Q: A tyrosine on a strand near the N terminus of the toxin YoeB marks this site, with helices alongside. The binder is an antibody Fv.

Target: MIEIVYSRSFLKDAKHLPAATQTKLADVIVLLSIHPFDTRLHTKKLSGELTGYFSCRITRDWRVIFLFHDKDTIELLAVGHRKDMYR

Starting design: VH: QVQLVQSGAEVKKPGASVKVSCKASGYNFTSYFMNWVRQAPRQGLEWMGMILPYSGDTRYAQKFKDRVTMTRDTSTSTVYMELSSLRSEDTAVYYCARRPIILVPGALNYWGQGTLVTVSS VL: DIVMTQTPLSLSVTPGQPASISCRSSESLERSDGVYYLYWYLHKPGQPPQLLIYLLDNRASGVPDRFSGSGSGTDFTLKISRVEAEDVGVYYCMQSIRGRATFGGGTKVEIK

This is the structural model for those sequences.
Amino acid sequence: MIEIVYSRSFLKDAKHLPAATQTKLADVIVLLSIHPFDTRLHTKKLSGELTGYFSCRITRDWRVIFLFHDKDTIELLAVGHRKDMYR
Amino acid sequence: QVQLVQSGAEVKKPGASVKVSCKASGYNFTSYFMNWVRQAPRQGLEWMGMILPYSGDTRYAQKFKDRVTMTRDTSTSTVYMELSSLRSEDTAVYYCARRPIILVPGALNYWGQGTLVTVSS
Amino acid sequence: DIVMTQTPLSLSVTPGQPASISCRSSESLERSDGVYYLYWYLHKPGQPPQLLIYLLDNRASGVPDRFSGSGSGTDFTLKISRVEAEDVGVYYCMQSIRGRATFGGGTKVEIK
């Protein structure tokens, strides 16, 4: 089971999400802690200025940005609407 | 609304086992760690361990790892804590407590009513 | 396990006066810059513990603003600016930095 670390930015983002999205985010974080590359997450490695980071899907429109500190630790960096998250 | 309802008080003899239940309602049971915390008479709070109901994965405090077993039943939204090889010092009130994954991560923000377990010869 | 050391063991406080409770951890509780996995609870006998402060300095819902948390590194403080009769009980700090939790030994607060 992978340990989840929360950035200050992520906690701020999460607080302002719609309630239904917050519920689904909890499910996503559980799945990340068990299988970060589970096909349901649609995890992808980011490139360019975001090289080293990953994204996964809460729903079609909502994304989490994260990184691996090591094989047993993920840090959650941001969560938001897909049109605001991708550059 | 979140509710955690525990099984009733128990009296046990040394060497026996006890199994305490905690039934959850009002939230997505599988997506939140359930923790167990006890308090012996005239002592402080003591964390025993936790279970993630989604996977059944557990983490136990070192003090209890050889005597405690936590399980869950997702069909009834119930977590169980079993403590074996009971001693008189295991007399305590046992609490289940939910740990949220977001908003207040790592906290124990909803607690059951507690279950008194008395171990006497 | 991470050891949490609380002082004092007890406080006897005149109503309306401030109170301060210290908690020290055996290692840093910071995982990300400015995020400390340090929590405070109030426990009254016969009732479940109540969360007061989460992640160092955030008040839980419904907790009065006379309660505040602070600290850094391994040294943490809970302050009550004006103690009221309803604040009587045992206060515990807790850490959960790597998922496993440990509690401090508790501080009993009484009204004199």
């Amino acid at each position: 089971m992978i340990e989840i670390v929360y950035s200050r930015s992520f906690l701020k983002d999460a607080k302002h999400l719609p309630a239904a999205t917050q519920t689904k985010l909890a499910d996503v974080i559980v799945l990340l802690s068990i299988h970060p590359f589970d096909t349901r997450l649609h995890t992808k490695k980011l490139s360019g200025e975001l090289t080293g980071y990953f994204s996964c899907r809460i729903t079609r429109d909502w994304r989490v940005i994260f990184l691996f500190h090591d094989k047993d630790t993920i840090e959650l960096l941001a969560v938001g609407h897909r049109k605001d998250m991708y550059r | 609304q979140v509710q955690l309802v525990q099984s009733g008080a128990e009296v046990k003899k040394p060497g026996a086992s006890v199994k305490v239940s905690c039934k959850a309602s009002g939230y997505n049971f599988t997506s939140y760690f359930m923790n167990w915390v006890r308090q012996a008479p005239r002592q402080g709070l003591e964390w025993m361990g936790m279970i993630l109901p989604y996977s059944g994965d557990t983490r136990y405090a070192q003090k209890f790892k050889d005597r405690v077993t936590m399980t869950r039943d997702t069909s009834t939204s119930t977590v169980y804590m079993e403590l074996s090889s009971l001693r008189s010092e295991d007399t305590a009130v046992y609490y289940c407590a939910r740990r949220p994954i977001i908003l207040v991560p790592g906290a124990l923000n909803y607690w059951g009513q507690g279950t008194l377990v008395t171990v006497s010869s | 396990d991470i050891v949490m050391t609380q002082t004092p063991l007890s406080l006897s406080v005149t109503p309306g006066q401030p109170a301060s409770i210290s908690c020290r951890s055996s290692e840093s509780l910071e995982r990300s810059d400015g995020v400390y996995y340090l929590y405070w609870y109030l426990h009254k006998p016969g009732q479940p513990p109540q969360l007061l402060i989460y992640l160092l300095d955030n008040r839980a819902s419904g907790v009065p603003d006379r309660f505040s948390g602070s600290g850094s590194g391994t040294d943490f403080t809970l302050k009550i600016s004006r103690v009221e009769a309803e604040d009587v009980g045992v206060y515990y700090c807790m850490q959960s930095i790597r998922g496993r939790a440990t509690f401090g030994g508790g501080t009993k607060v009484e009204i004199k």

How are its mutants judged?

A: Each is compared with the reference, the best design so far. All structures and outcomes are computed predictions, not measurements. Numbering is sequential along each chain; H: and L: mark the heavy and light chains, and target residues, like that tyrosine, Y6, have no prefix.

Q: How does H:P105->I compare with the starting design?

A: It probably underperforms by a wide margin. The CDR-H3 proline rests against Y6 and L11, and with isoleucine the binder cannot be placed reliably. The compact ring may both fit that surface and shape the loop.

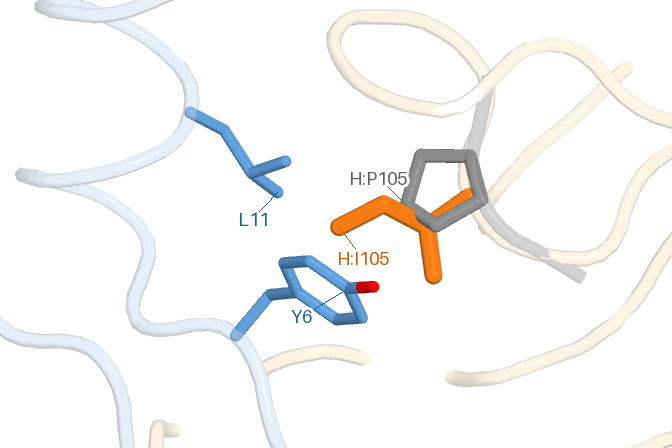
H:P105->I overlaid on the earlier pose, with the old side chain gray, the new one orange, and target Y6 and L11 blue. These views use one predicted model apiece and draw its polar contacts as dashes; the text counts only contacts that most of the models share.

Q: True or false: L:V35->Y binds less tightly than the reference.

A: True, far less tightly, as modelled. This CDR-L1 valine nestles against R8 and L11. Tyrosine leaves the binding mode uncertain, perhaps because its ring is too large.

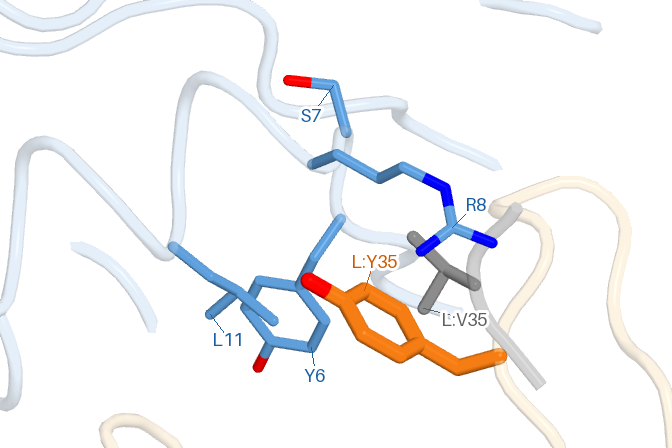
L:V35->Y beside target Y6, S7, R8 and L11.

Q: Which way does L:Y37->M + L:R98->N shift affinity?

A: Downward; it likely drops steeply. L:Y37 hydrogen-bonds to the Y6 backbone, while L:R98 only grazes E3. No dependable complex emerges. Methionine's lack of a hydroxyl is a plausible cause, but neither substitution is tested alone.

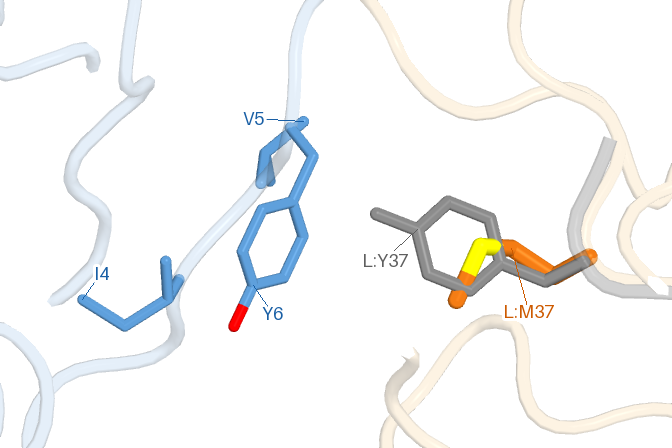
L:Y37->M overlaid on the earlier pose, near target I4, V5 and Y6.

Q: Is H:P105->F + L:L55->Y a help, a hindrance, or neither?

A: A large predicted hindrance. Aromatic rings replace the proline on Y6 and L11 and a CDR-L2 leucine skimming L11, and no convincing arrangement results. Either ring might crowd this patch.

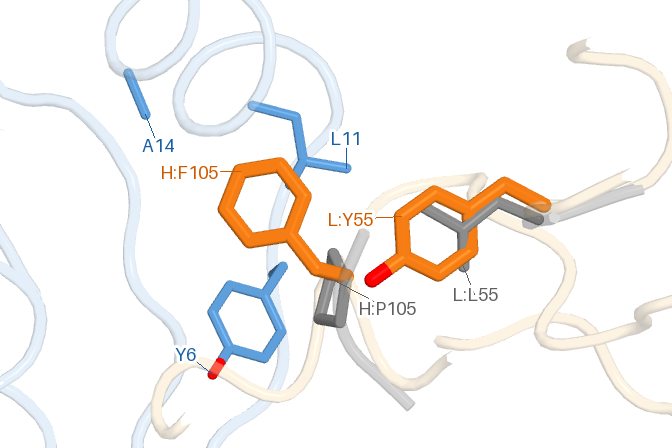
H:P105->F + L:L55->Y overlaid on the earlier pose, near target Y6, L11 and A14.

Q: Evaluate L:I97->N against the reference.

A: It probably matches the reference and is not kept. Either residue in CDR-L3 merely brushes E3. Elsewhere, H:L52 reaches M1 and the L:R98 backbone bonds to E3, without evident benefit.

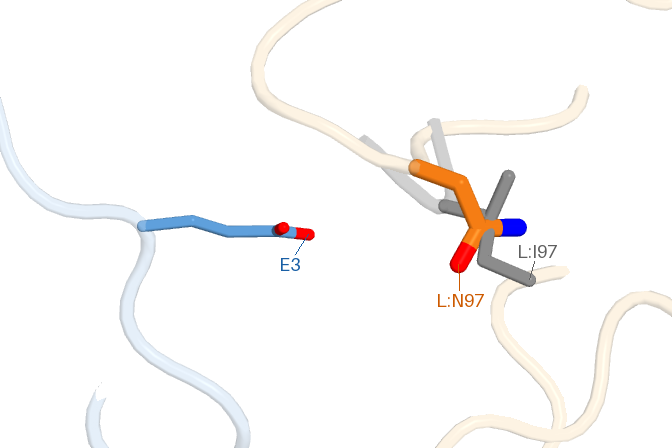
L:I97->N beside target E3.

Q: True or false: H:S31->E weakens binding.

A: True, predicted binding is weaker. The CDR-H1 serine touches D27 and hydrogen-bonds to it. Glutamate puts a negative charge beside that aspartate, suggesting repulsion, and the bond from H:N28 to D27 also disappears.

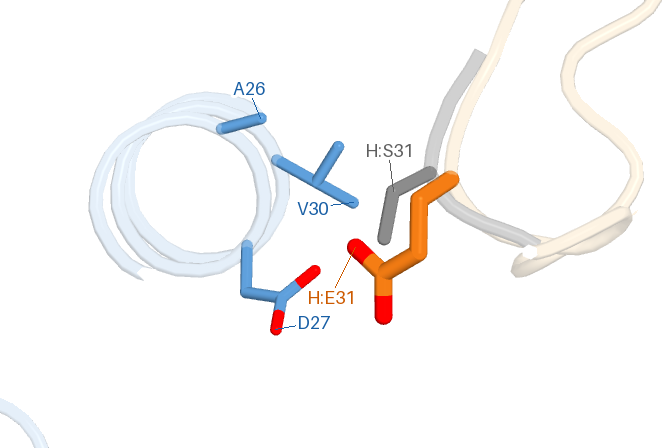
H:S31->E beside target A26, D27 and V30.

Q: Predict how H:Y54->W + H:R59->V moves affinity.

A: Sharply downward, most likely. In CDR-H2, H:Y54 lies on V30 and hydrogen-bonds to R40, while H:R59 leans on M1. The mutant's placement is too uncertain to show which change matters.

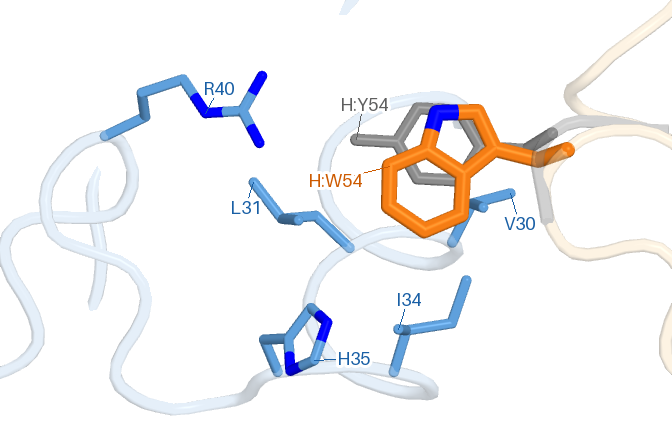
H:Y54->W among target V30, L31, I34, H35 and R40.

Q: What is your verdict on H:F33->L + H:I102->V?

A: A predicted help, and this mutant becomes the reference. H:L33 keeps the contact with M1. In CDR-H3, H:V102 touches L25, A26 and I29, where isoleucine meets Q22 and L25. H:L52 also gains M1 and I34, and L:Y37 settles against Y6. Smaller hydrophobic side chains may seat the loops better, though the credit belongs to the pair.

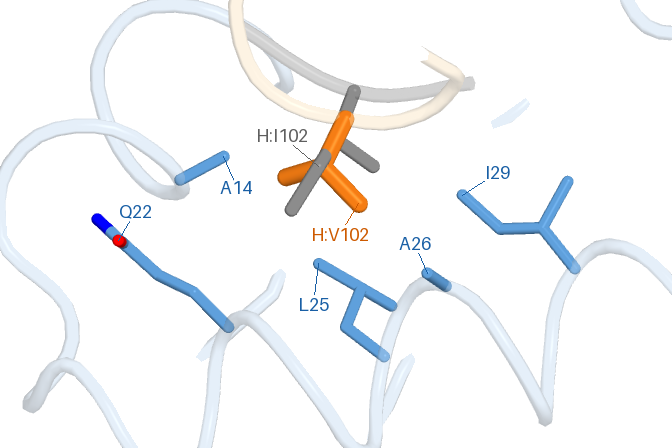
H:I102->V among target A14, Q22, L25, A26 and I29.

Q: How does L:G34->E fare against this reference?

A: It probably performs about equally, so glycine stays. Both residues make only glancing contact with R8, and the added acid forms no salt bridge.

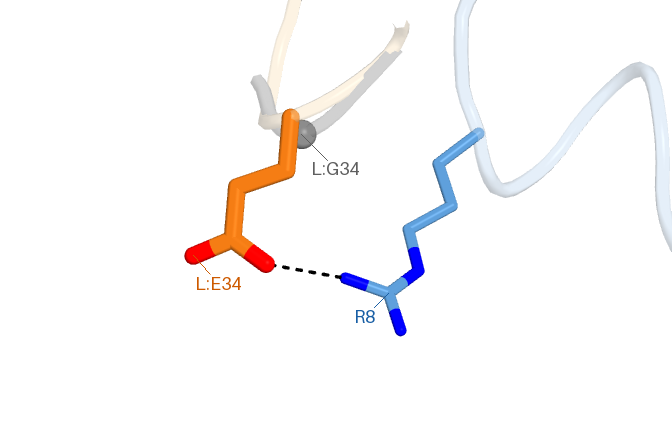
L:G34->E beside target R8.

Q: True or false: L:D33->I loosens binding.

A: False; computed binding is roughly equal, and the reference stands. Acidic or hydrophobic, this side chain hardly reaches R8. A new hydrogen bond from L:S32 to the Y6 backbone brings no clear gain.

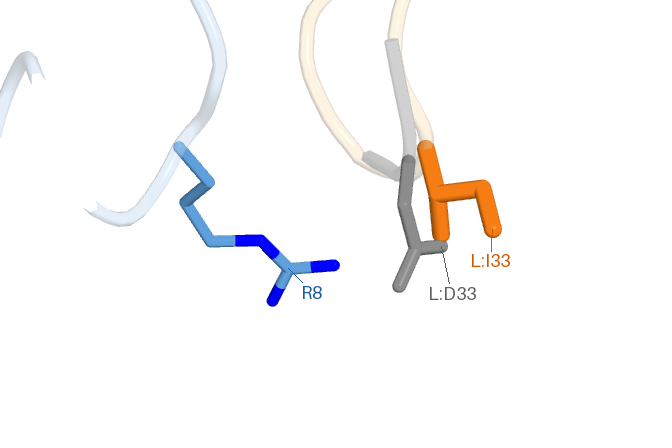
L:D33->I beside target R8.

Q: In which direction does H:S31->D + L:V35->Y take affinity?

A: Downward, likely by a lot, with no trustworthy bound structure. The serine bonded to D27 and the valine against R8 and L11 are both replaced. Aspartate may repel D27, but the tyrosine alone is already very damaging in the starting design.

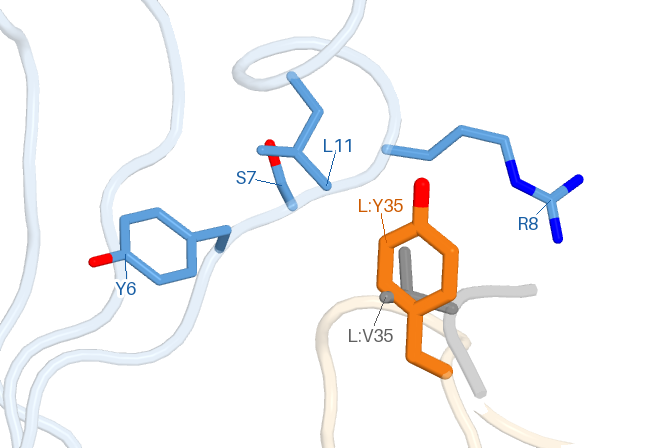
L:V35->Y near target Y6, S7, R8 and L11.

Q: Does H:S31->I + H:L52->I help, hinder, or do neither?

A: It is expected to hinder greatly, and its docking is unresolved. Isoleucine cannot supply serine's hydrogen bond to D27, and moving the branch point of H:L52 could disturb its fit against M1, V30 and I34. The effects cannot be separated.

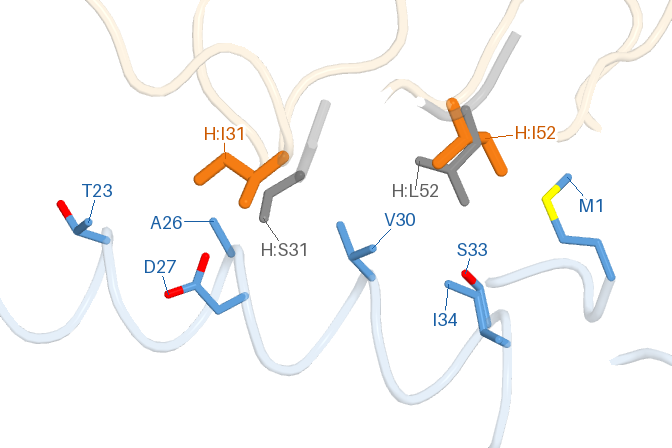
H:S31->I + H:L52->I with target residues including M1, D27, V30 and I34.

Q: Assess H:N109->D relative to the reference.

A: It probably outperforms the reference, and is carried forward. Neither residue at this CDR-H3 position touches the target consistently, so contacts do not explain the gain.

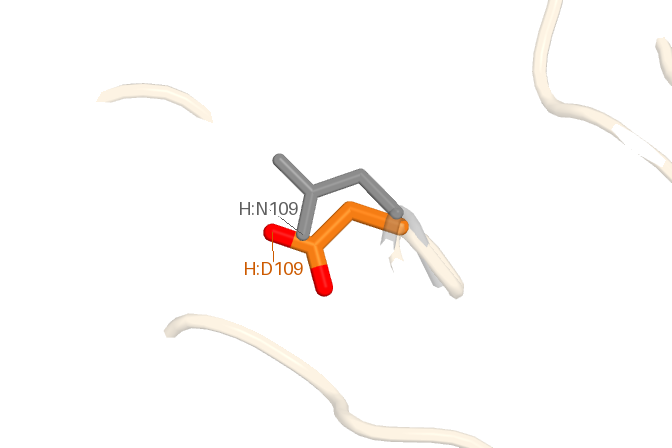
H:N109->D, with no target residue close enough to draw.

Q: True or false: H:I101->V + L:D33->P binds less tightly.

A: False; it is predicted to bind more tightly and becomes the reference. H:V101 retains the backbone hydrogen bond to Y6 and the contact with I29, and adds A26. L:P33, like the aspartate, scarcely meets R8. Elsewhere L:R98 engages E3, while H:N28 and H:D57 lose bonds to D27 and M1 respectively, and H:V102 leaves I29. Valine may fit better or proline may stiffen CDR-L1; neither is isolated.

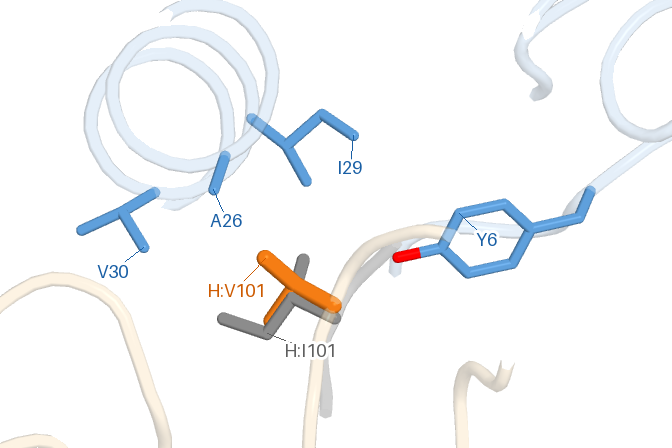
H:I101->V among target Y6, A26, I29 and V30.

Q: Which way does affinity go with L:S32->R + L:V35->E?

A: Downward; a large drop is likely. L:R32 replaces serine's hydrogen bond to E75 with a salt bridge, and L:E35 forms one with R8. However, valine's contacts with S7 and L11 vanish, as do the packing of L:Y37 on Y6 and L:L55 on L11, and L:R98's bond to E3. Charge pairing apparently cannot repay the lost hydrophobic fit.

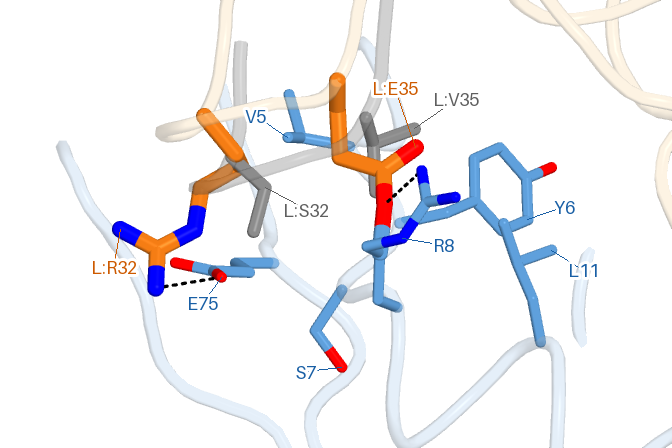
L:S32->R + L:V35->E with target residues including V5, R8, L11 and E75.

Q: Your verdict on H:Y54->V + L:P33->Q: help, hindrance, or neither?

A: Neither, really, by prediction, so the reference is retained. Tyrosine covers V30 and L31 and bonds to R40, whereas valine just grazes V30 and I34. L:Q33 stays at the fringe of R8. The R40 bond seems dispensable, unless glutamine offsets its loss.

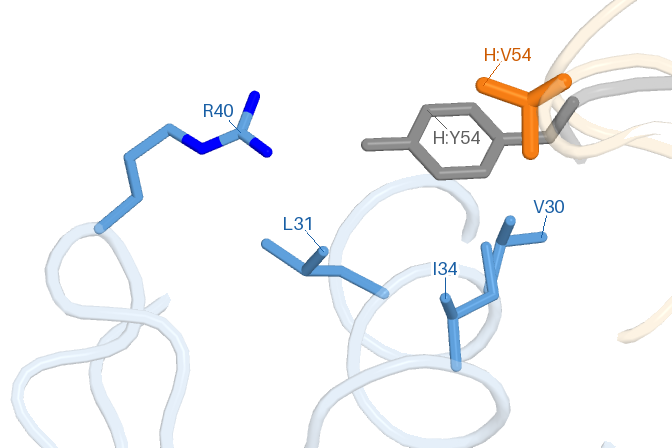
H:Y54->V near target V30, L31, I34 and R40.

Q: How does H:R59->I + H:P105->Y compare with the reference?

A: It probably falls far short. H:I59 still touches M1 but loses arginine's hydrogen bond to its backbone. H:Y105 meets Y6 and L11 as proline does, yet L:V35 leaves S7 and L:R98 loses its bond to E3. Removing proline may again be costly, though its share is unknown.

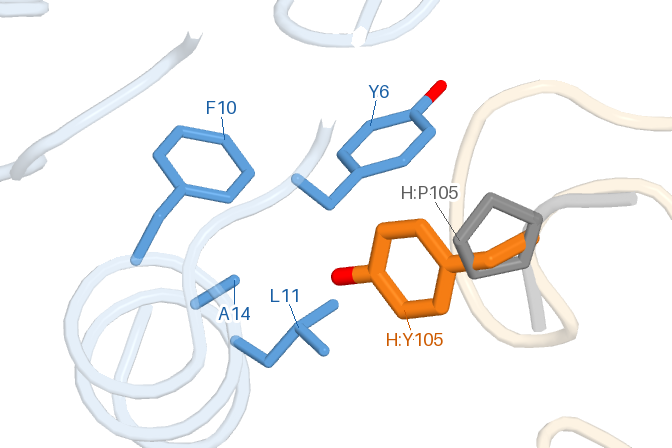
H:P105->Y among target Y6, F10, L11 and A14.

Q: Which design comes out best overall?

A: The one carrying H:F33->L + H:I101->V + H:I102->V + H:N109->D + L:D33->P. It is predicted to bind far better than the start, with a confidently modelled interface.

Final design: VH: QVQLVQSGAEVKKPGASVKVSCKASGYNFTSYLMNWVRQAPRQGLEWMGMILPYSGDTRYAQKFKDRVTMTRDTSTSTVYMELSSLRSEDTAVYYCARRPVVLVPGALDYWGQGTLVTVSS VL: DIVMTQTPLSLSVTPGQPASISCRSSESLERSPGVYYLYWYLHKPGQPPQLLIYLLDNRASGVPDRFSGSGSGTDFTLKISRVEAEDVGVYYCMQSIRGRATFGGGTKVEIK

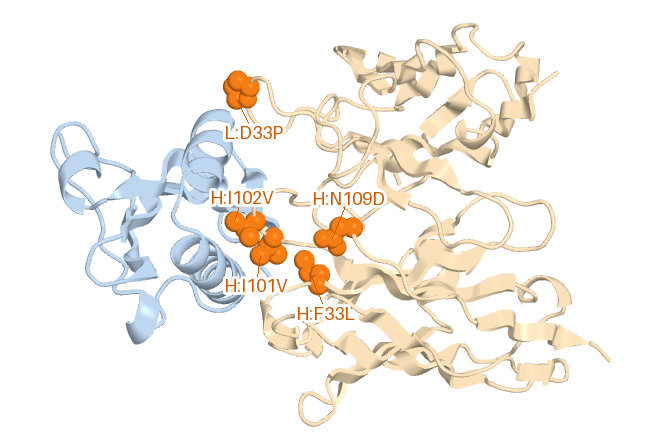
The final complex, with the target pale blue, the binder pale orange, and changed side chains as orange spheres.

Q: What does this target want from a binder?

A: The predictions favor compact hydrophobic residues around Y6 and L11, namely H:P105 and L:V35, with L:Y37 hydrogen-bonding to the Y6 backbone. They favor H:V101 and H:V102 against the helix bearing L25, A26 and I29, and H:L33 on M1, although each arrives in a paired substitution. H:L52 spans M1, V30 and I34, and small hydroxyl side chains, H:S31 and L:S32, suit D27 and E75. H:D109 is favored without a contact to explain it.

Light-chain positions 33, 34 and 97 appear tolerant. The predictions argue against an acid facing D27, bulkier replacements for H:P105, and an aromatic ring in place of L:V35. They also disfavor trading the packing around Y6 and L11 for salt bridges.